# A minibinder for a cadherin domain of protocadherin gamma-A1

The target, a cadherin domain of human protocadherin gamma-A1: QLEELEFKMNEITTPGTRVSLPFGQDLDVGMNSLQSYQLSSNPHFSLDVQQGADGPQHPEMVLQSPLDREEEAVHHLILTASDGGEPVRSGTLRIYIQVVDANDNPPAF

The starting binder, 76 residues long: QRRRLPSWAALYDPDLGVTLVPGEFRRADGTRLRLYIPIAPAGARRRRASYFFAFADDNGDVEFVDYREAYRRARQ

The site lies along two of the target's strands and their neighbouring loops. The binder's strand 2 forms backbone hydrogen bonds with target Glu3, Glu4 and Glu6, and its strand 3 does so with target Arg18 and Ser20. Every structure and binding change here comes from computation, and none has been observed in an experiment.

Each design makes replacements in the template, the best binder so far, and is compared with it.

## Strands and the helix

Q: Is the design with Ile37 to Ser and Pro41 to Ala an improvement over the starting binder?

A: No, it is predicted to be a large step backward. Ile37, on strand 3, packs against target Leu5 and Phe7, while loop residue Pro41 only grazes target Thr17. The new design cannot be placed reliably on the target. A small polar serine plausibly suits that hydrophobic patch poorly, but the proline may matter too.

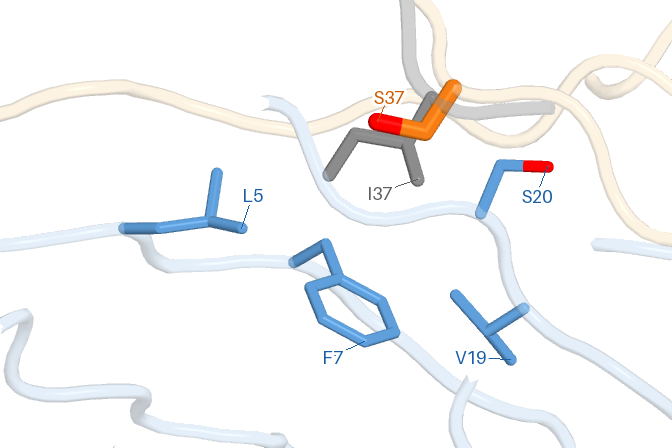
Ile37 to Ser near target Leu5, Phe7, Val19 and Ser20, with the old side chain gray, the new one orange and target residues blue. These views use one predicted model apiece and draw its polar contacts as dashes; the discussion ignores those that don't recur across predictions.

Q: What does Asp61 to Trp mean for target engagement?

A: Probably no change. Neither side chain at this strand 5 position makes lasting contact with the target, so the large ring seems to have nothing to bind. The template stays.

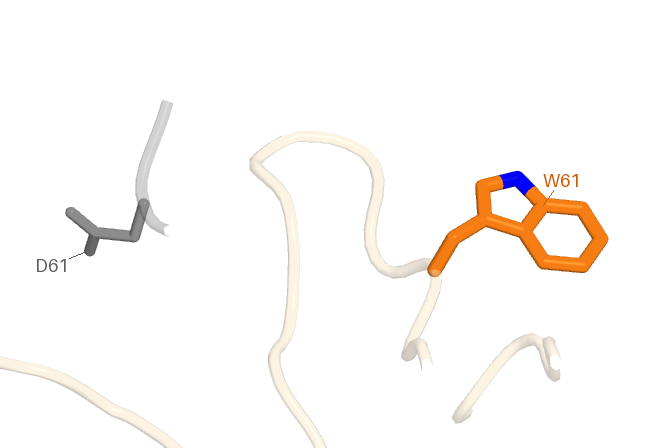
Asp61 to Trp, with the old binder overlaid on the new pose and no target residue close enough to show.

Q: Does Ala74 to Leu make the binder less effective?

A: No, it is predicted to be far more effective. Alanine at this helix position has no stable contact, whereas leucine reaches target Pro22. The pose shifts: binder Phe53 also meets that proline, and binder Phe25 trades target Leu2 for Glu3 and Leu93. The longer nonpolar side chain likely fills out a hydrophobic cluster around the proline ring. This design becomes the template.

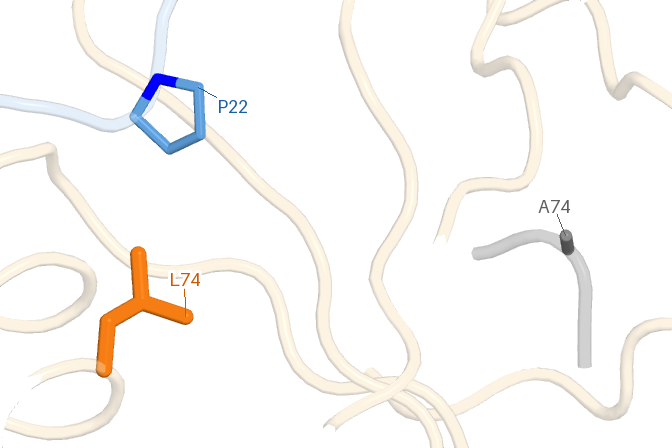
Ala74 to Leu beside target Pro22, with the old binder overlaid on the new pose.

Q: Do Ala28 to Thr, Arg47 to Gln and Arg75 to His together favour binding or disfavour it?

A: They disfavour it, by prediction. In the loops, Thr28 gains packing and a backbone hydrogen bond with target Gln1, while Gln47 loses arginine's faint contact with target Gln50 and Gln51. On the helix, His75 gives up a salt bridge to target Glu3 and only brushes Gln25 and Asp26. Binder Phe25 also leaves target Glu3 and Leu93 for Leu2 and Pro22. No single replacement can be blamed, and none is kept.

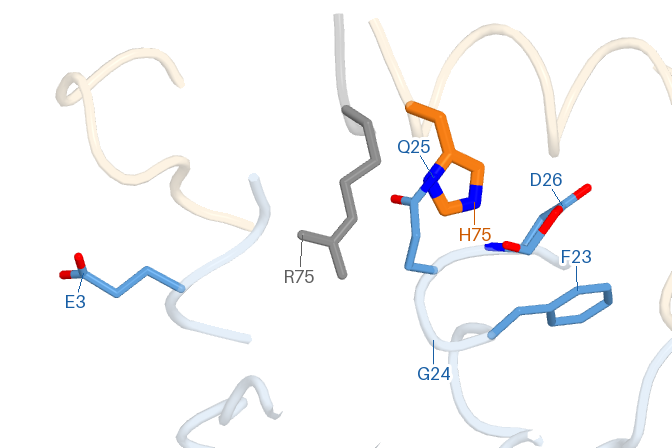
Arg75 to His near target Glu3, Gln25 and Asp26.

## Strand 2 and its surroundings

Q: Is Glu24 to Val likely to strengthen binding?

A: No, it is probably neutral. The replacement removes a negative charge close to target Glu6 and preserves strand 2's backbone hydrogen bond to that residue. The repulsion apparently costs little, and the template stays.

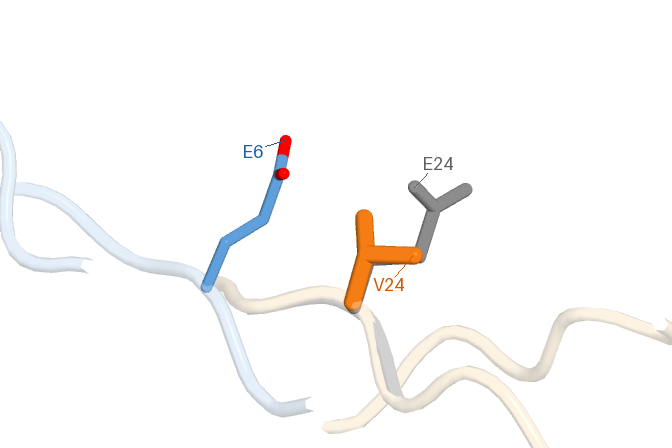
Glu24 to Val opposite target Glu6.

Q: Is the design with Gly23 to Ala, Glu24 to Val and Tyr71 to Trp an improvement over the template?

A: Yes, a predicted improvement. On strand 2, Ala23 touches the target only lightly, as glycine does, and Val24 keeps its backbone bond. On the helix, Tyr71 lies against target Gly24, Gln25 and Asp26; tryptophan instead covers Pro22, Phe23 and Gly24 and hydrogen-bonds to the Gly24 backbone.

The pose shifts, with binder Tyr67 gaining target Pro22 and a hydrogen bond to the Phe23 backbone, while binder Arg75 loses its salt bridge to target Glu3. Since Val24 alone appears neutral, the broad tryptophan ring is a plausible contributor, though it is not isolated. All three enter the template.

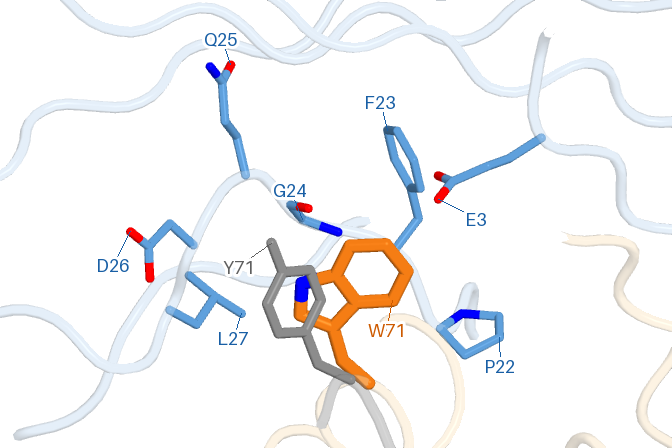
Tyr71 to Trp along the target stretch from Pro22 to Leu27.

Q: What should we expect of Ala23 to Leu for target engagement?

A: Probably weaker engagement. Leucine packs against target Leu5 and Phe7, which alanine only skims, but binder Tyr67 loses its hold on target Pro22 and Phe23. Extra bulk on strand 2 may unsettle the fit at the helix. Ala23 stays.

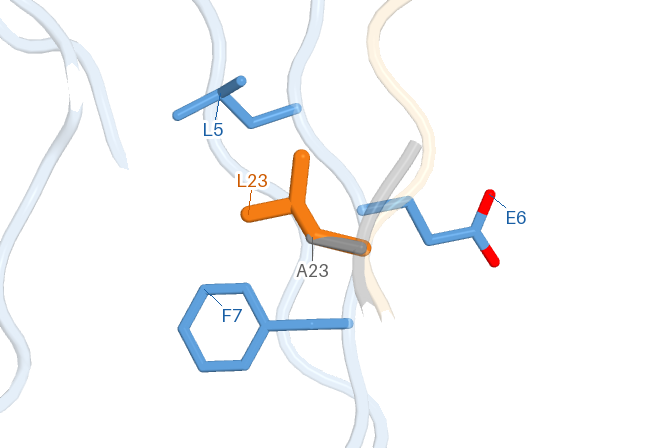
Ala23 to Leu beside target Leu5, Glu6 and Phe7.

## Loops and the adjoining interface

Q: Do Asp15 to Glu, Asp29 to Ser and Phe52 to Gln make the binder less effective?

A: No, it is modelled as about equally effective. None of these loop positions holds the target before or after. Binder Ile39 picks up target Phe7 without evident benefit, and the template is unchanged.

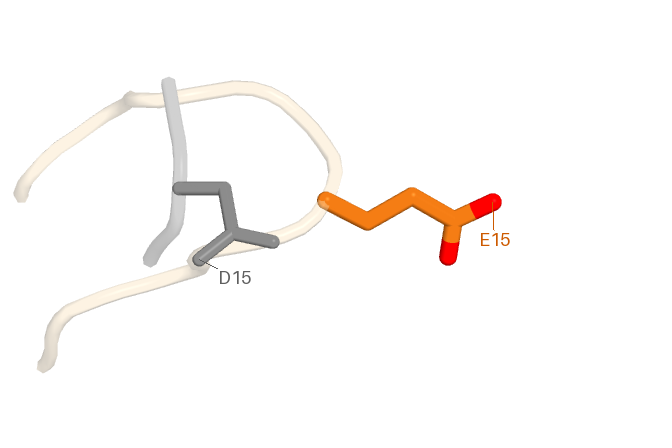
Asp15 to Glu, with the old binder overlaid on the new pose and no target residue near enough to draw.

Q: Do Tyr36 to Phe and Arg45 to Met favour binding or disfavour it?

A: Neither, the prediction suggests. Position 36 on strand 3 loses a hydroxyl and loop position 45 loses a charge, but neither has a persistent target partner in either form. They are not carried forward.

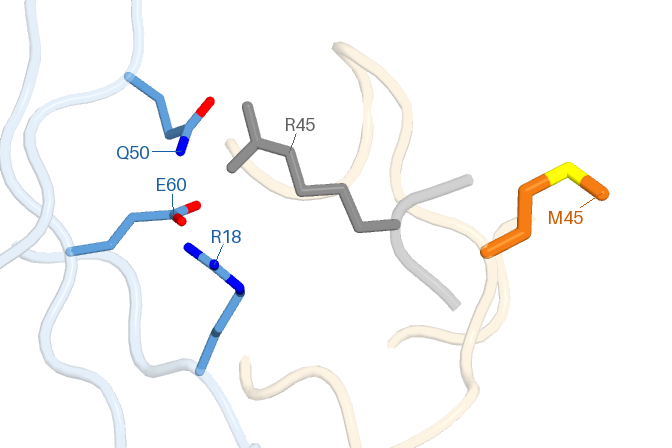
Arg45 to Met, with target Arg18, Gln50 and Glu60.

Q: Are Ala40 to Trp and Tyr67 to Ile likely to strengthen binding?

A: No, the pair is probably neutral. Trp40 keeps strand 3's backbone bond to target Arg18, adds packing against it and hydrogen-bonds to target Ser20. On the helix, Ile67 retains target Pro22 and His58 but exchanges Phe23 and Pro59 for Gln25 and Pro56, losing tyrosine's hydrogen bond. A gain may offset a loss, or both may be minor. The template stays.

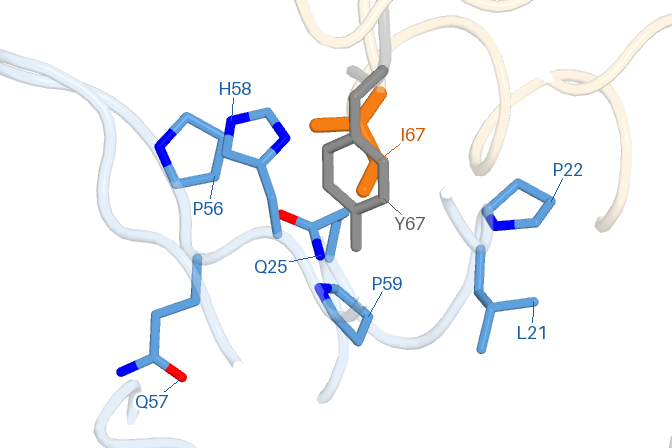
Tyr67 to Ile among target Pro22, Gln25, Pro56, His58 and Pro59.

Q: Is Phe52 to Gln alone an improvement over the template?

A: No, it is predicted to be on par. Neither residue engages the target, which fits the neutral result when this loop replacement comes with two others. Phe52 remains.

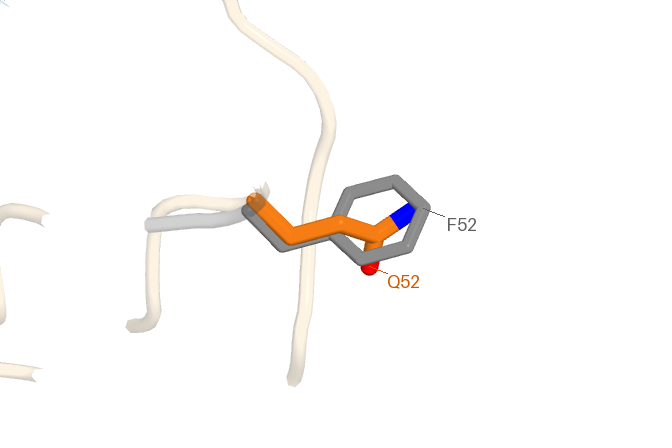
Phe52 to Gln, with no target residue close enough to appear.

Q: What follows for target engagement from Leu20 to Phe and Phe25 to Thr?

A: Probably much weaker engagement. Both sit on strand 2, where position 20 has no lasting target contact either way. Phe25 packs against target Glu3, Leu5 and Leu93, whereas threonine meets only Leu2, and binder Tyr67 also loses packing on target Pro22 and Phe23. Uncovering the two leucines is a likely cost, although Phe20 could disturb the binder itself. Neither is kept.

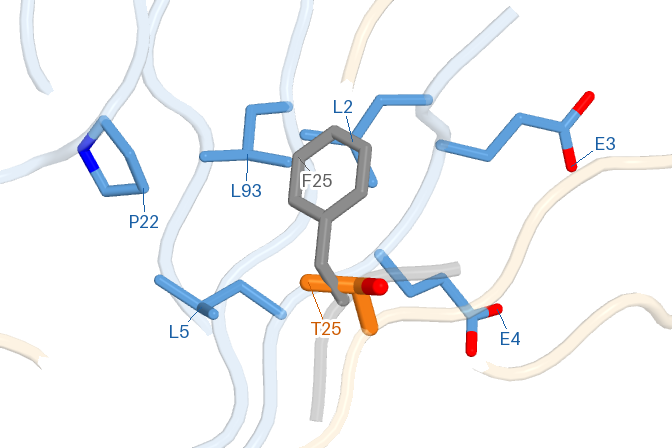
Phe25 to Thr near target Leu2, Glu3, Leu5 and Leu93.

## The helix and the sheet

Q: Does Tyr67 to Phe make the binder less effective?

A: No, it is expected to be about as effective. Phenylalanine loses the hydrogen bond to the target Phe23 backbone, but keeps the packing on target Pro22, Phe23, His58 and Pro59 and adds Leu27 and Pro56. Together with the isoleucine design, this suggests that nonpolar bulk can do the job without the hydroxyl. Tyr67 stays.

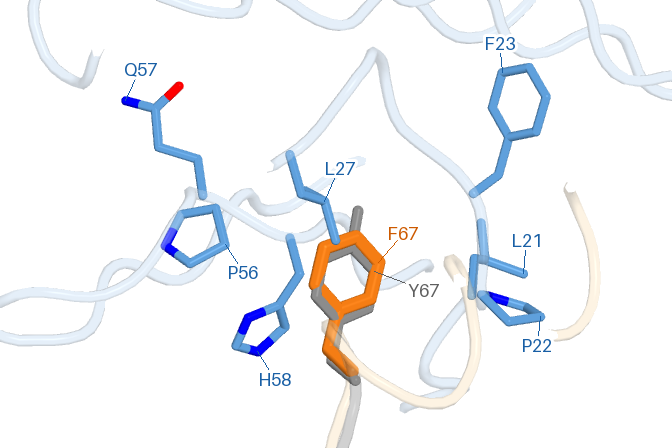
Tyr67 to Phe among target Pro22, Phe23, Leu27, Pro56 and His58.

Q: Does Phe53 to Val favour binding or disfavour it?

A: It strongly disfavours predicted binding. From strand 4, the phenylalanine ring lies against target Ser20, Leu21 and Pro22, and valine holds none of them. The pose shifts, and binder Leu35 loses target Pro22 as well. Valine is hydrophobic but seems too short to complete this cluster, so Phe53 stays.

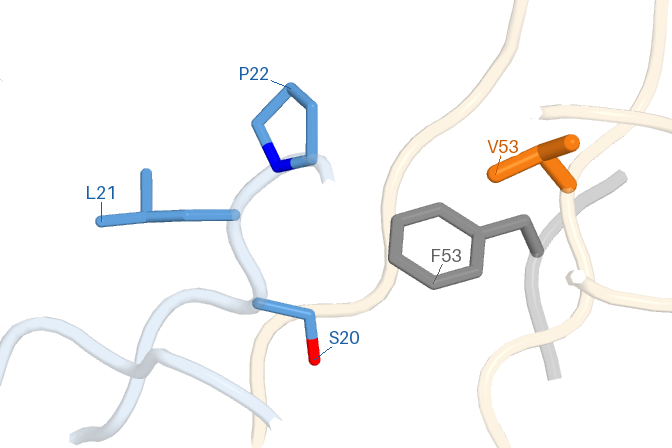
Phe53 to Val facing target Ser20, Leu21 and Pro22.

Q: Are Arg26 to Tyr and Trp71 to Leu likely to strengthen binding?

A: No, they probably weaken it greatly. On strand 2, Tyr26 loses the salt bridge to target Glu4, though it keeps the backbone pairing and adds hydrogen bonds to target Glu3 and Glu6. Leu71 touches target Phe23 and Asp26, giving up tryptophan's packing on Pro22 and its hydrogen bond to Gly24. The pose shifts. Either the lost charge or the lost ring could be responsible, and the template keeps both.

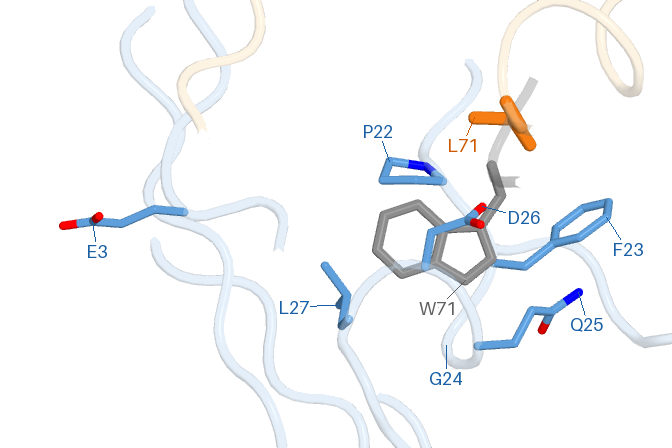
Trp71 to Leu beside target Pro22, Phe23, Gly24 and Asp26.

Q: Is Arg68 to Gln an improvement over the template?

A: No, it is computed to be on par. Arginine at this helix position grazes target Leu27, while glutamine packs against Leu27 and Pro56. These added contacts seem to count for little, and Arg68 remains.

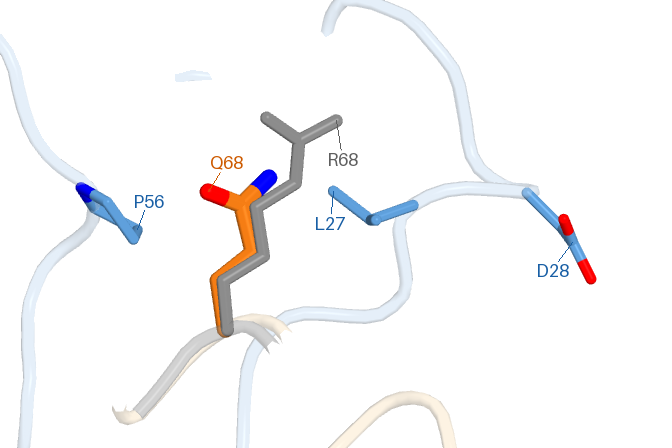
Arg68 to Gln near target Leu27, Asp28 and Pro56.

Q: How do Ile37 to Thr and Arg45 to Thr bear on target engagement?

A: They probably weaken it. Ile37 now packs against target Phe7 and Pro22, and threonine swaps that for a hydrogen bond to the target Ser20 backbone. Position 45 still holds nothing. As with serine, a smaller polar side chain at 37 accompanies a loss, which suggests a need for hydrophobic packing, though neither design isolates it. The template stays.

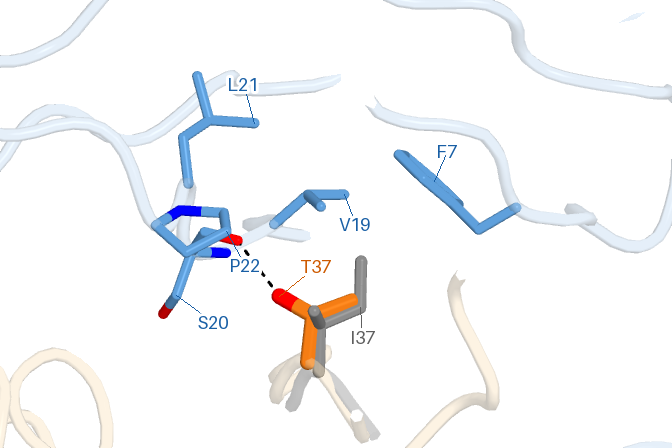
Ile37 to Thr near target Phe7, Ser20 and Pro22.

Q: Do Ala10 to Asp and Leu11 to Val make the binder less effective?

A: No, it is predicted to be more effective. Neither loop position 10 nor strand 1 position 11 holds the target before or after. Elsewhere, binder Val21 gains target Phe7, and binder Tyr51 gains target His58 and Glu60. The effect may be indirect, and the contacts do not explain it. Both replacements are kept.

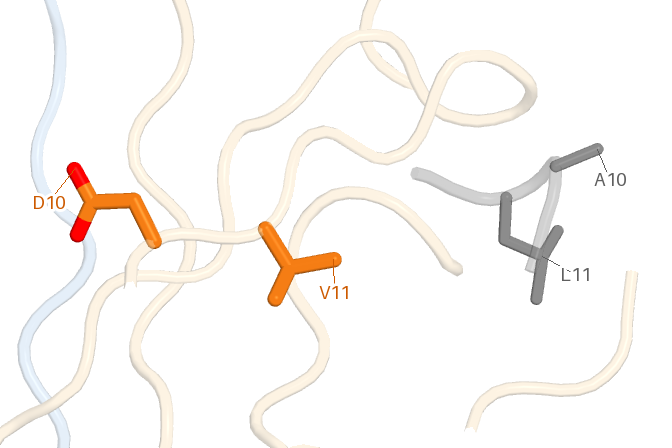
Ala10 to Asp and Leu11 to Val, with the old binder overlaid on the new pose and no target residue close enough to show.

## The whole interface

This last design is the best overall, with a confidently modelled interface and far better predicted binding than the start. It carries Ala10 to Asp, Leu11 to Val, Gly23 to Ala, Glu24 to Val, Tyr71 to Trp and Ala74 to Leu.

Its sequence: QRRRLPSWADVYDPDLGVTLVPAVFRRADGTRLRLYIPIAPAGARRRRASYFFAFADDNGDVEFVDYREAWRRLRQ

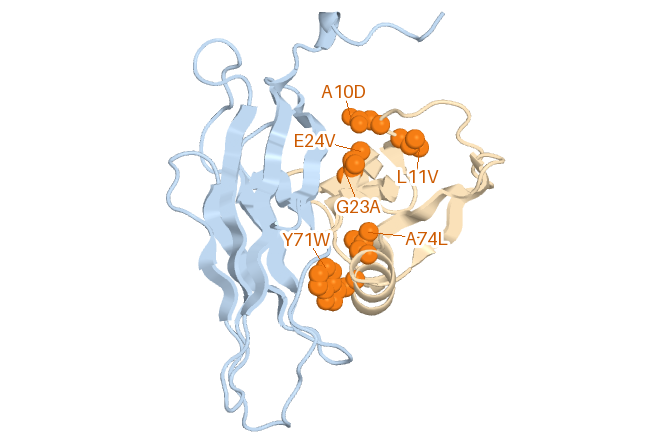
The final complex, with the target pale blue, the binder pale orange and the side chains that differ from the start as orange spheres.

The predictions favour a binder that pairs its backbone with both target strands, through positions 24 and 26 on one side and 38 and 40 on the other, and surrounds target Pro22 with nonpolar side chains. The clearest evidence is for a large ring at binder position 53 and leucine's reach at 74.

Designs with several replacements suggest keeping Ile37 against target Phe7 and Pro22, Phe25 over target Leu5 and Leu93, Trp71 along target Phe23 and Gly24, and Arg26 opposite target Glu4. Position 67 appears to accept several bulky, largely nonpolar residues, and Asp10 with Val11 is favoured for reasons that remain unclear.

The predictions argue against shrinking the hydrophobic anchors, making them polar or enlarging Ala23 to leucine. They give little reward to most replacements away from the target, and an added contact helps little if it comes at the expense of the packing around target Pro22.